Editing a nanobody against a DUF5103 domain-containing protein

The target is a DUF5103 domain-containing protein from a Bacteroidales bacterium.

Target sequence: MRNTVILILLLSLLSCDKEVYHNIPKNEKPLLKNNDTVAFMERESNVLDSFLINRTDDYTVSDKRYYQEYIILSYHKIGDNYSFEKFFVQHSANTNISIEGNYFPTYGNADPVDVTVNGIEYKSVFVRHAVNFSDSIPNTVYYSHQYGIIKYTYSDGRSYELINNIE

Starting nanobody sequence: QVQLVESGGGLVQAGGSLRLSCAASGFISRNALMWWYRQAPGKEREWVAAILNGNGVTWYADSVKGRFTISRDNAKNTVYLQMNSLKPEDTAVYYCNVRDFKRRGGVSDYWGQGTQVTVSA

Predicted structure:
């Protein structure tokens, strides 16, 4: 009787500790790594914006058994004397993009498209639009799961395009 | 460490042509952006043309489009600026610049010493 109670207790502990992981598919994970440099050039003026990537790979957890993988890419502008986060990208089941505190929602958008940027064809690019338009922030961002942000545009027609993604 | 040496400058009559060269010593990655800049007396330095090392995509200032051509020879580690239909307002010191956006190790920025181009009326 004592050994049966101990065995039942052990079996119940084992069954309560099973973990379920919901991982991002390998083909949806970015190739960008922590401390990578990315650079964009404005098409008409040739003004450069360059950024250091901060990457975080982690899990959120609900009820201690269900783990959802997420990846954060933070783009920190490389400036003269200042550094600040310009872009924030969080990918999990959905992709959430923020540019200088303005959101680019994932709902209501068209299917992804193929886009050529600086002579490189990017497949399955997600085009996202700002919730609130302003002259001082980008109104459209072009996002690739593998390569991150590849293009962003302002309401006045300025267009910044990724230049340093040559394999 | 990269060193850049420009050559090919000189005196030319309006309507003439010159070809500038910029020879690089050292490694330049495929993600480097190679530039020609110019600076006329009393003016700020301005960009003229750029080429992306790895795929050869080019950019030109409006003032030189159709007249100037940037190109590269990766075997010689050299960038060229072919300048045609030269005008007196093209008179300046021309500088080569390499900005290397390495995936790791940040951004490196190298300048040459410059070569004088003088276009007479």
């Amino acid at each position: 009787m004592r050994n049966t109670v101990i065995l039942i207790l052990l079996l119940s502990l084992l069954s309560c500790d099973k973990e379920v992981y919901h991982n991002i598919p390998k083909n949806e994970k970015p190739l960008l790594k922590n401390n990578d440099t990315v650079a964009f050039m404005e098409r008409e003026s040739n003004v450069l914006d360059s950024f250091l990537i901060n990457r975080t790979d982690d899990y959120t957890v609900s009820d201690k058994r269900y783990y959802q993988e997420y990846i954060i890419l933070s783009y920190h502008k490389i400036g003269d004397n200042y550094s600040f986060e310009k872009f924030f990208v969080q990918h999990s089941a959905n992709t959430n993009i923020s540019i200088e505190g303005n959101y680019f929602p994932t709902y209501g958008n068209a299917d992804p498209v193929d886009v050529t940027v600086n002579g490189i064809e990017y497949k399955s690019v997600f085009v996202r639009h700002a919730v609130n338009f302003s002259d001082s922030i980008p109104n459209t961002v072009y996002y690739s799961h593998q390569y991150g942000i590849i293009k962003y545009t302002y309401s006045d027609g300025r267009s910044y395009e990724l230049i340093n993604n040559i394999e | 460490q990269v060193q850049l040496v420009e050559s090919g400058g000189g005196l030319v009559q309006a309507g003439g042509s010159l070809r500038l060269s910029c020879a690089a010593s050292g490694f330049i990655s495929r993600n480097a952006l190679m530039w020609w800049y110019r600076q006329a007396p009393g003016k700020e330095r301005e960009w003229v043309a750029a080429i992306l090392n790895g795929n050869g995509v080019t950019w030109y200032a409006d003032s030189v489009k159709g007249r100037f051509t940037i190109s590269r020879d990766n075997a010689k580690n050299t960038v060229y600026l072919q300048m045609n239909s030269l005008k007196p307002e093209d008179t300046a010191v021309y500088y080569c610049n390499v900005r290397d956006f390495k995936r790791r190790g940040g951004v490196s920025d190298y300048w040459g010493q410059g070569t004088q181009v003088t276009v007479s009326a």

All structures and binding effects described here are computed predictions, not experimental measurements.

The first variant combines N31→Y in CDR1, N55→T in CDR2 and F101→L in CDR3. The baseline, here the starting nanobody, has no reliable placement on the target, so what these residues touch is unknown. The edited sequence is predicted to bind more loosely. It cannot be placed reliably either, leaving no contacts to explain the loss, and the edits are dropped.

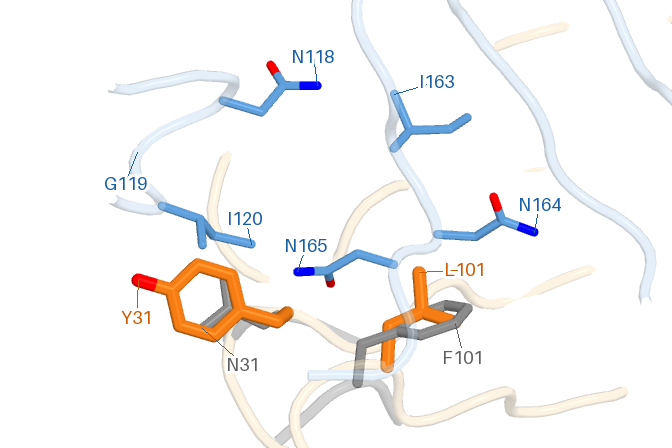
Binder edits F101→L and N31→Y near target N118, I120, I163 and N164, with the old binder laid onto the new pose, old side chains in gray, new ones in orange and target residues in blue. These views use one predicted model apiece and draw its polar contacts as dashes; the text counts only contacts that most of the models share.

The next variant makes N31→M in CDR1 with F101→Y and R103→H in CDR3, none of which has known partners in the baseline. The computed outcome is a loss of binding. An amide becomes a hydrophobic chain, a ring gains a hydroxyl and a positive charge largely disappears, but with the binding mode still uncertain, the cause is open. The baseline stays.

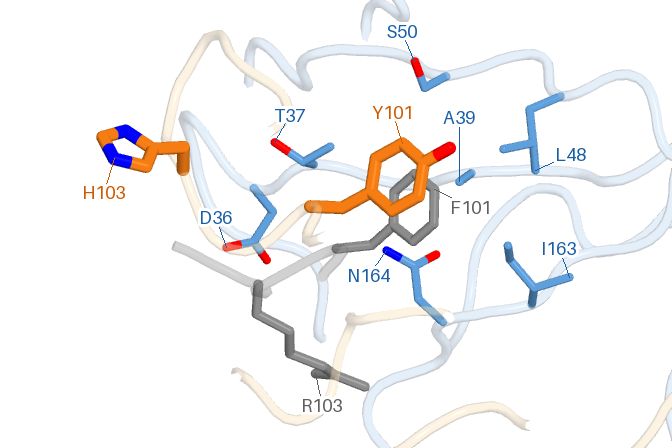
Binder edits F101→Y and R103→H with target D36, T37, A39, L48, I163 and N164.

R30→Y and L33→R in CDR1 come with V57→A in CDR2, again at positions with undefined contacts. Modelled against the target, this variant loses affinity. The edits move a positive charge along CDR1 and trim a hydrophobic side chain in CDR2. No trustworthy complex emerges to show which matters, and none is kept.

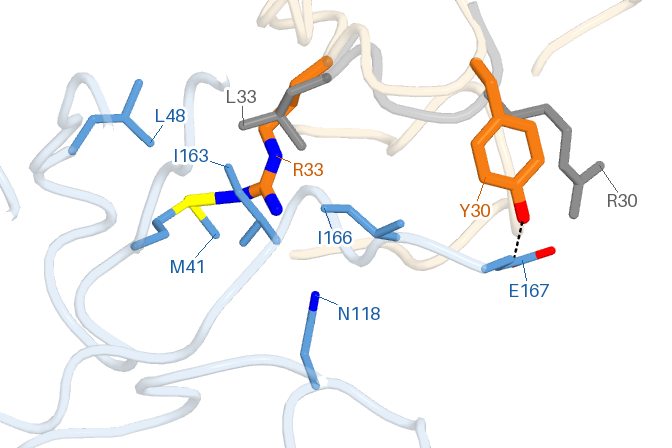
Binder edits L33→R and R30→Y with target M41, L48, N118, I163, I166 and E167.

R30→V in CDR1 joins F101→Y and V107→F in CDR3, where the old residues likewise have no assigned partners. The variant is predicted to perform worse than the baseline. Removing a charge and adding aromatic bulk leaves the docking unresolved, so there is no structural explanation. The starting sequence stands.

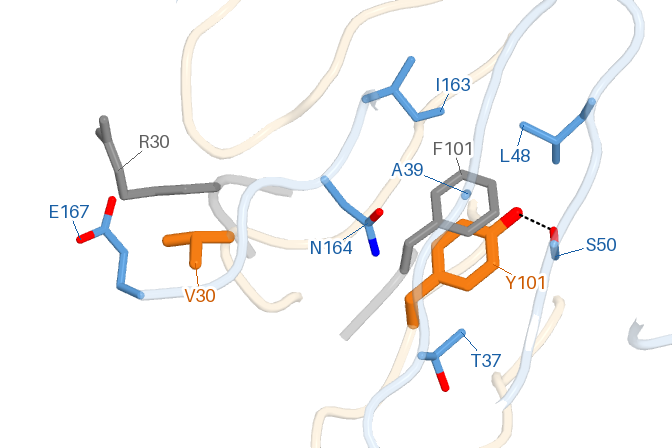
Binder edits F101→Y and R30→V with target A39, L48, I163, N164 and E167.

N55→A in CDR2, with R99→T and F101→S in CDR3, shortens side chains whose contacts are unknown. The sequence containing these edits is expected to bind more loosely. Smaller side chains offer less surface to bury, although that is only a guess without a dependable pose. The edits are set aside.

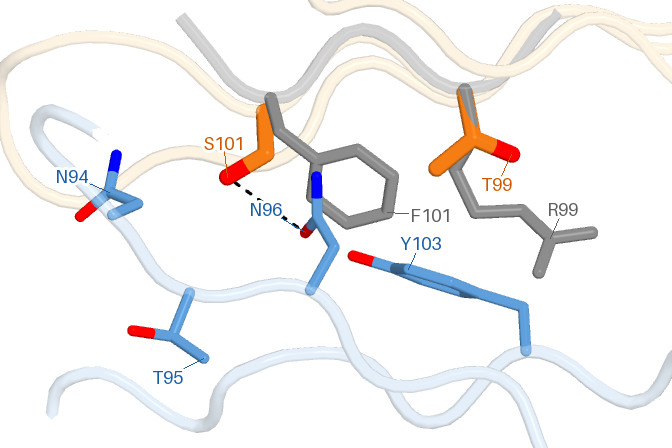
Binder edits F101→S and R99→T near target N94, T95, N96 and Y103, with the old binder laid onto the new pose.

R30→Y and N31→D make CDR1 more negative, while K102→R keeps a positive charge in CDR3. The baseline offers no contacts for these positions. The predicted outcome is a loss of binding. This variant also finds no convincing site, so the loss goes unexplained and the baseline is unchanged.

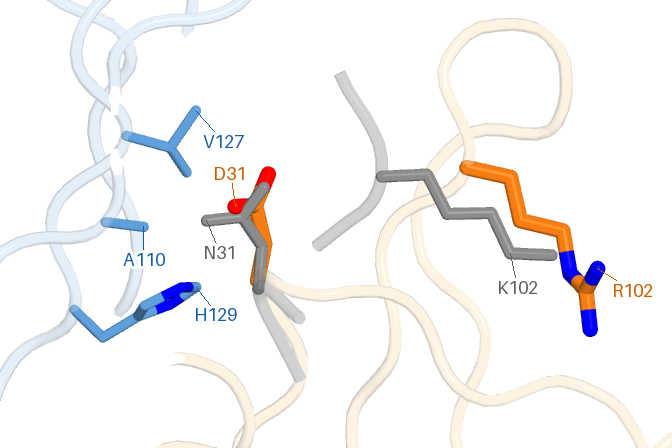
Binder edits N31→D and K102→R near target A110, V127 and H129, with the old binder laid onto the new pose.

F101→Y is now made alone, adding a hydroxyl to a CDR3 ring with no established partners. Modelled against the target, the variant gains affinity. The nanobody takes a defined position, with its Y101 lying against target A39, L48, S50, I163 and N164 and its backbone at that residue hydrogen bonding to N164. An aromatic ring plausibly suits the hydrophobic patch of A39, L48 and I163. The gain belongs to this edit, but the hydroxyl shows no hydrogen bond, so why it helps here is unclear. The same edit was in two earlier losing variants, which suggests that its companions outweighed it. This variant becomes the baseline.

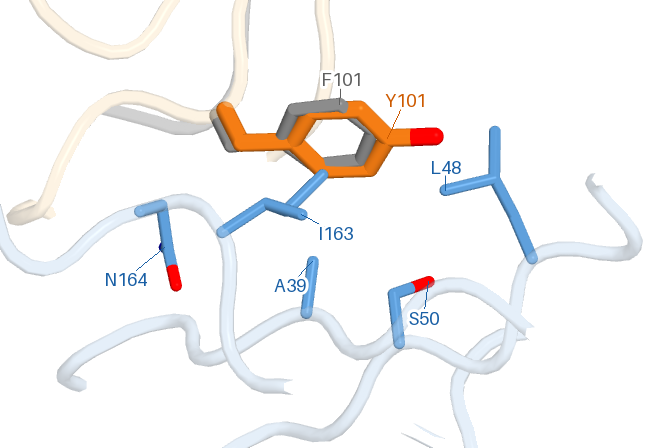
Binder edit F101→Y with target A39, L48, S50, I163 and N164.

Next come R30→S, G54→R and Y101→F. In the baseline, CDR1 R30 rests on target I166 and hydrogen bonds to the backbone of E167, CDR2 G54 grazes target I166, and binder Y101 covers the hydrophobic patch. The variant is predicted to perform far worse than the baseline, and its placement becomes unreliable. Undoing the tyrosine edit in this setting may contribute, as may losing the reach of R30 to the target's C-terminus, but the three edits cannot be separated. The baseline is retained.

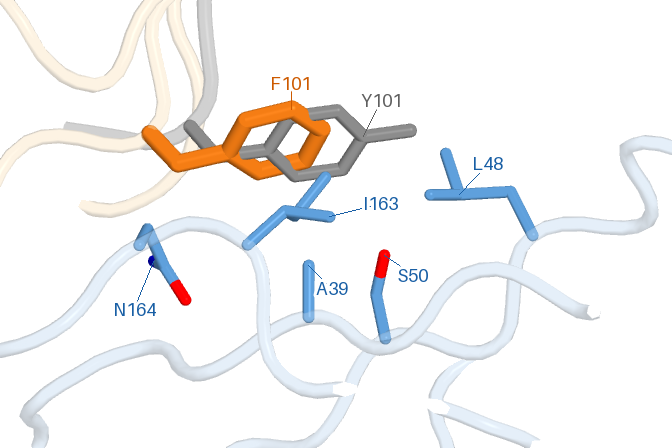
Binder edit Y101→F with target A39, L48, S50, I163 and N164.

R99→L, Y101→N and G105→I all fall in CDR3. Binder R99 leans on target L48, Y101 covers the patch that includes that leucine, and G105 has no lasting contact. The edited sequence is predicted to bind far more loosely, and no credible pose remains. A likely contributor is that a small, polar asparagine cannot cover hydrophobic surface as a ring does, though replacing glycine could also restrict the loop. All three edits are discarded.

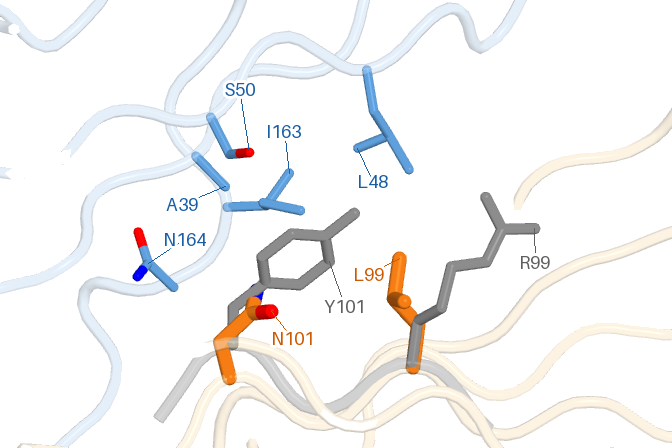
Binder edits Y101→N and R99→L with target A39, L48, S50, I163 and N164, the variant laid onto the earlier design's pose.

G54→R and N55→G in CDR2 are combined with R103→T in CDR3. Binder G54 only brushes target I166, while N55 sits against I166 and hydrogen bonds to the backbone of target N118. Binder R103 pairs backbone to backbone with target T37 and hydrogen bonds to target N165 and the N164 backbone. The computed outcome is a gain in binding.

Binder T103 keeps the pairing with T37, fits against target D36 and I166, and hydrogen bonds to target N164 and the N165 backbone. Threonine favors an extended backbone and offers a hydroxyl at short range, which may suit this spot beside a target strand. Binder R54 reaches target I120 and hydrogen bonds to N165, while G55 makes no steady contact. Elsewhere, binder L52 and V57 settle against target N118. Binder R30 trades its earlier contacts for a salt bridge with target E167, and binder N31 loses a hydrogen bond to the target's I166 backbone. With so much rearranged, the credit goes to the set, and all three edits enter the baseline.

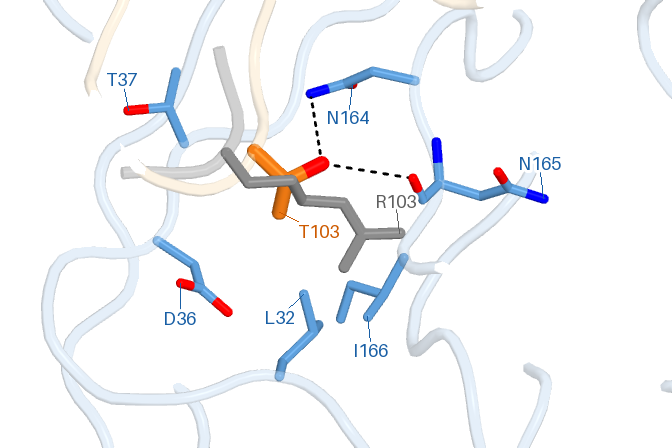
Binder edit R103→T with target L32, D36, T37, N164, N165 and I166.

L33→V in CDR1 is tried with Y101→F and S108→E in CDR3. Binder L33 touches target M41 and I163, Y101 now touches target A39, L48, I163 and N164, and S108 has no regular partner. Modelled against the target, the variant gains affinity.

Binder F101 keeps the tyrosine's packing and its backbone hydrogen bond to target N164, so the hydroxyl appears dispensable in this setting. Binder V33 only skims target I163, and E108 makes no consistent contact. Binder W35 gains a hydrogen bond to target N46, while R54 loses its bond to target N165. The smaller valine might let nearby W35 seat better, but no variant isolates that effect. Y101→F has now accompanied both a large predicted loss and a gain, a reminder that an edit is judged along with the rest of the sequence. All three edits are carried forward.

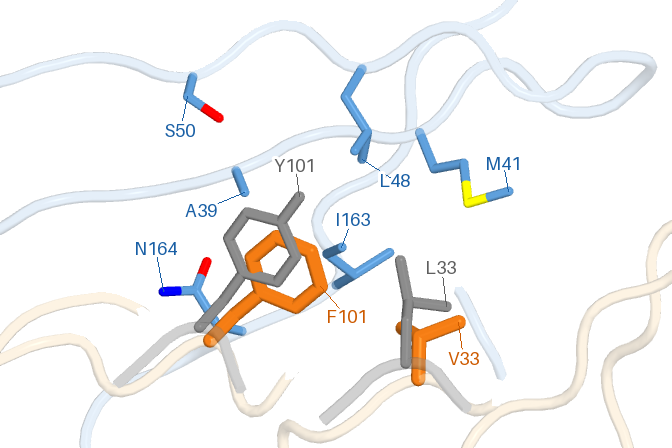
Binder edits Y101→F and L33→V with target A39, M41, L48, I163 and N164.

W35→N is a single edit in CDR1, where the tryptophan lies against target M41 and N46 and hydrogen bonds to N46. The variant is predicted to perform worse than the baseline. Binder N35 holds no stable contact with the target. Asparagine can form hydrogen bonds, but it is probably too short to reach N46 and lacks the broad ring that meets the methionine. W35 stays.

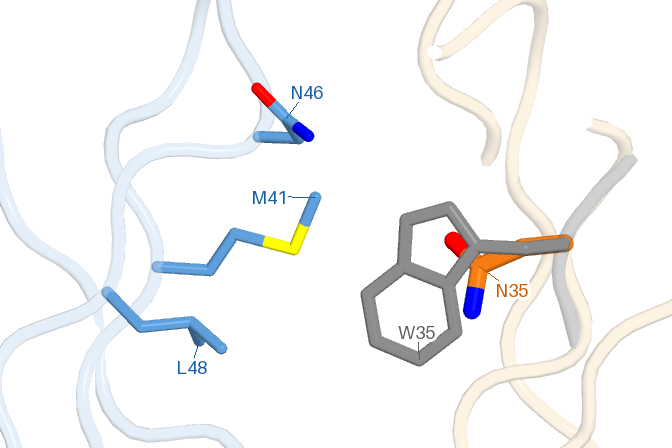
Binder edit W35→N with target M41, N46 and L48.

R54→K in CDR2 accompanies K102→R and T103→S in CDR3. Binder R54 rests on target I120, and the backbones of K102 and T103 hydrogen bond to target T37. T103 also touches target D36 and I166 and hydrogen bonds to N164. The sequence containing these edits is expected to bind far more loosely, and it can no longer be placed with confidence. Each edit preserves charge or polarity, which suggests that shape matters here. Serine lacks threonine's methyl group and may support the packing and extended backbone less well, but either of the other edits could be responsible. None is adopted.

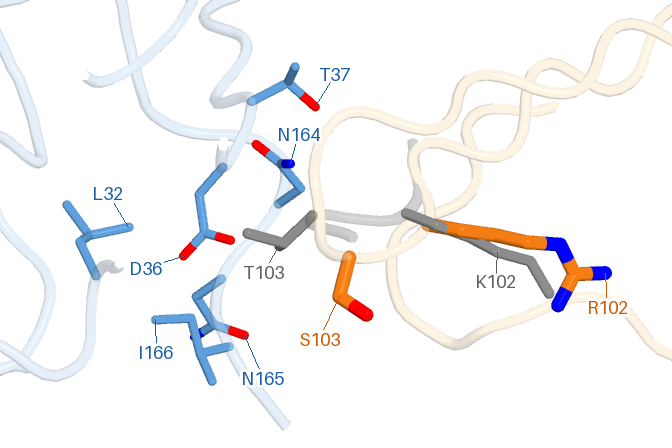
Binder edits T103→S and K102→R with target D36, T37, N164, N165 and I166, the variant laid onto the earlier design's pose.

N31→T in CDR1 is paired with V57→R and T58→G in CDR2. Binder N31 touches target N164 and hydrogen bonds to the N165 backbone, V57 meets target N118, and the T58 backbone hydrogen bonds to target R43. The predicted outcome is a large loss of binding, with no reliable complex to inspect. Threonine may miss the asparagine's hydrogen bond, arginine may crowd the space valine filled, and glycine may loosen the backbone. Their shares are unknown, and the baseline holds.

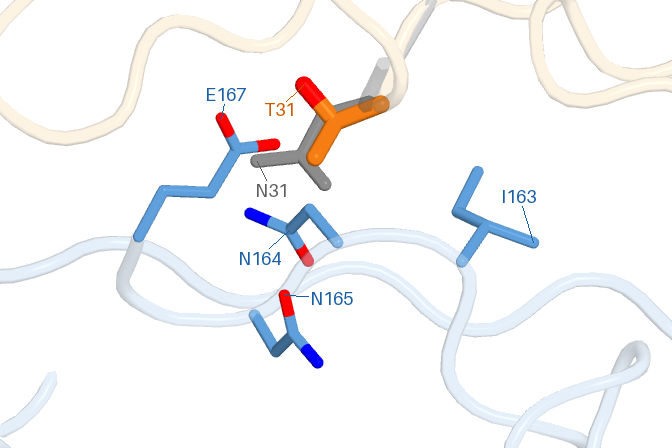
Binder edit N31→T with target I163, N164, N165 and E167, the variant laid onto the earlier design's pose.

R30→S in CDR1 comes with F101→L and R104→E in CDR3. Binder R30 by now only grazes target E167, and F101 covers the hydrophobic patch. Binder R104 lies along target K33 and D36, forming a salt bridge with D36 and a hydrogen bond to the L31 backbone despite the like charge of K33. Modelled against the target, the variant shows a large loss of affinity, and its pose becomes uncertain. Glutamate would replace attraction to D36 with repulsion, and leucine may cover the patch less fully than a ring, though neither effect is isolated. The edits are rejected.

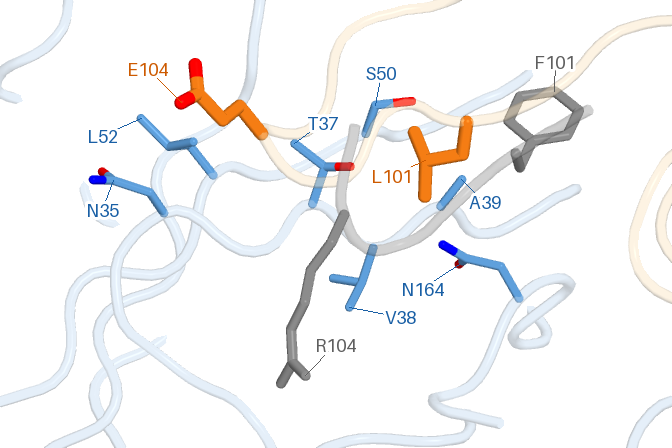
Binder edits F101→L and R104→E with target N35, T37, A39, S50 and N164, the variant laid onto the earlier design's pose.

The best design overall carries L33→V, G54→R, N55→G, R103→T and S108→E, with position 101 back at its original phenylalanine. It is predicted to bind far better than the starting nanobody, and its modelled interface is moderately confident.

Final sequence: QVQLVESGGGLVQAGGSLRLSCAASGFISRNAVMWWYRQAPGKEREWVAAILNRGGVTWYADSVKGRFTISRDNAKNTVYLQMNSLKPEDTAVYYCNVRDFKTRGGVEDYWGQGTQVTVSA

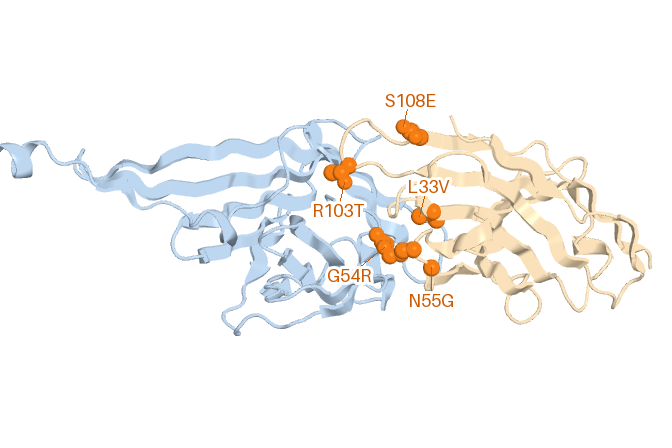
The whole final complex, with the target in pale blue, the binder in pale orange and side chains that differ from the start as orange spheres.

For this target, the predictions favor a CDR3 whose backbone hydrogen bonds to target T37 and N164. Binder position 101 is best served by an aromatic ring over target A39, L48 and I163, either phenylalanine or tyrosine depending on the surrounding sequence. A compact threonine is favored at 103, between target D36 and I166, and an arginine at 104 to pair with D36.

Outside CDR3, the clearest case is tryptophan at binder position 35, against target M41 and N46, since a single edit tests it. The models also support binder N31 beside target N164 and N165, R54 on target I120, and hydrophobic L52 and V57 on target N118. Binder W47, W59, K65 and the T58 backbone engage the target's stretch from M41 to N46, with K65 forming a salt bridge to E44, although W47, L52, W59 and K65 are never edited.

The predictions argue against replacing W35 with a small polar residue. Less certainly, because the edits come in groups, they also disfavor removing the ring at 101, reversing the charge at 104, putting arginine at 57 and glycine at 58, and treating similar residues as interchangeable at 54, 102 and 103.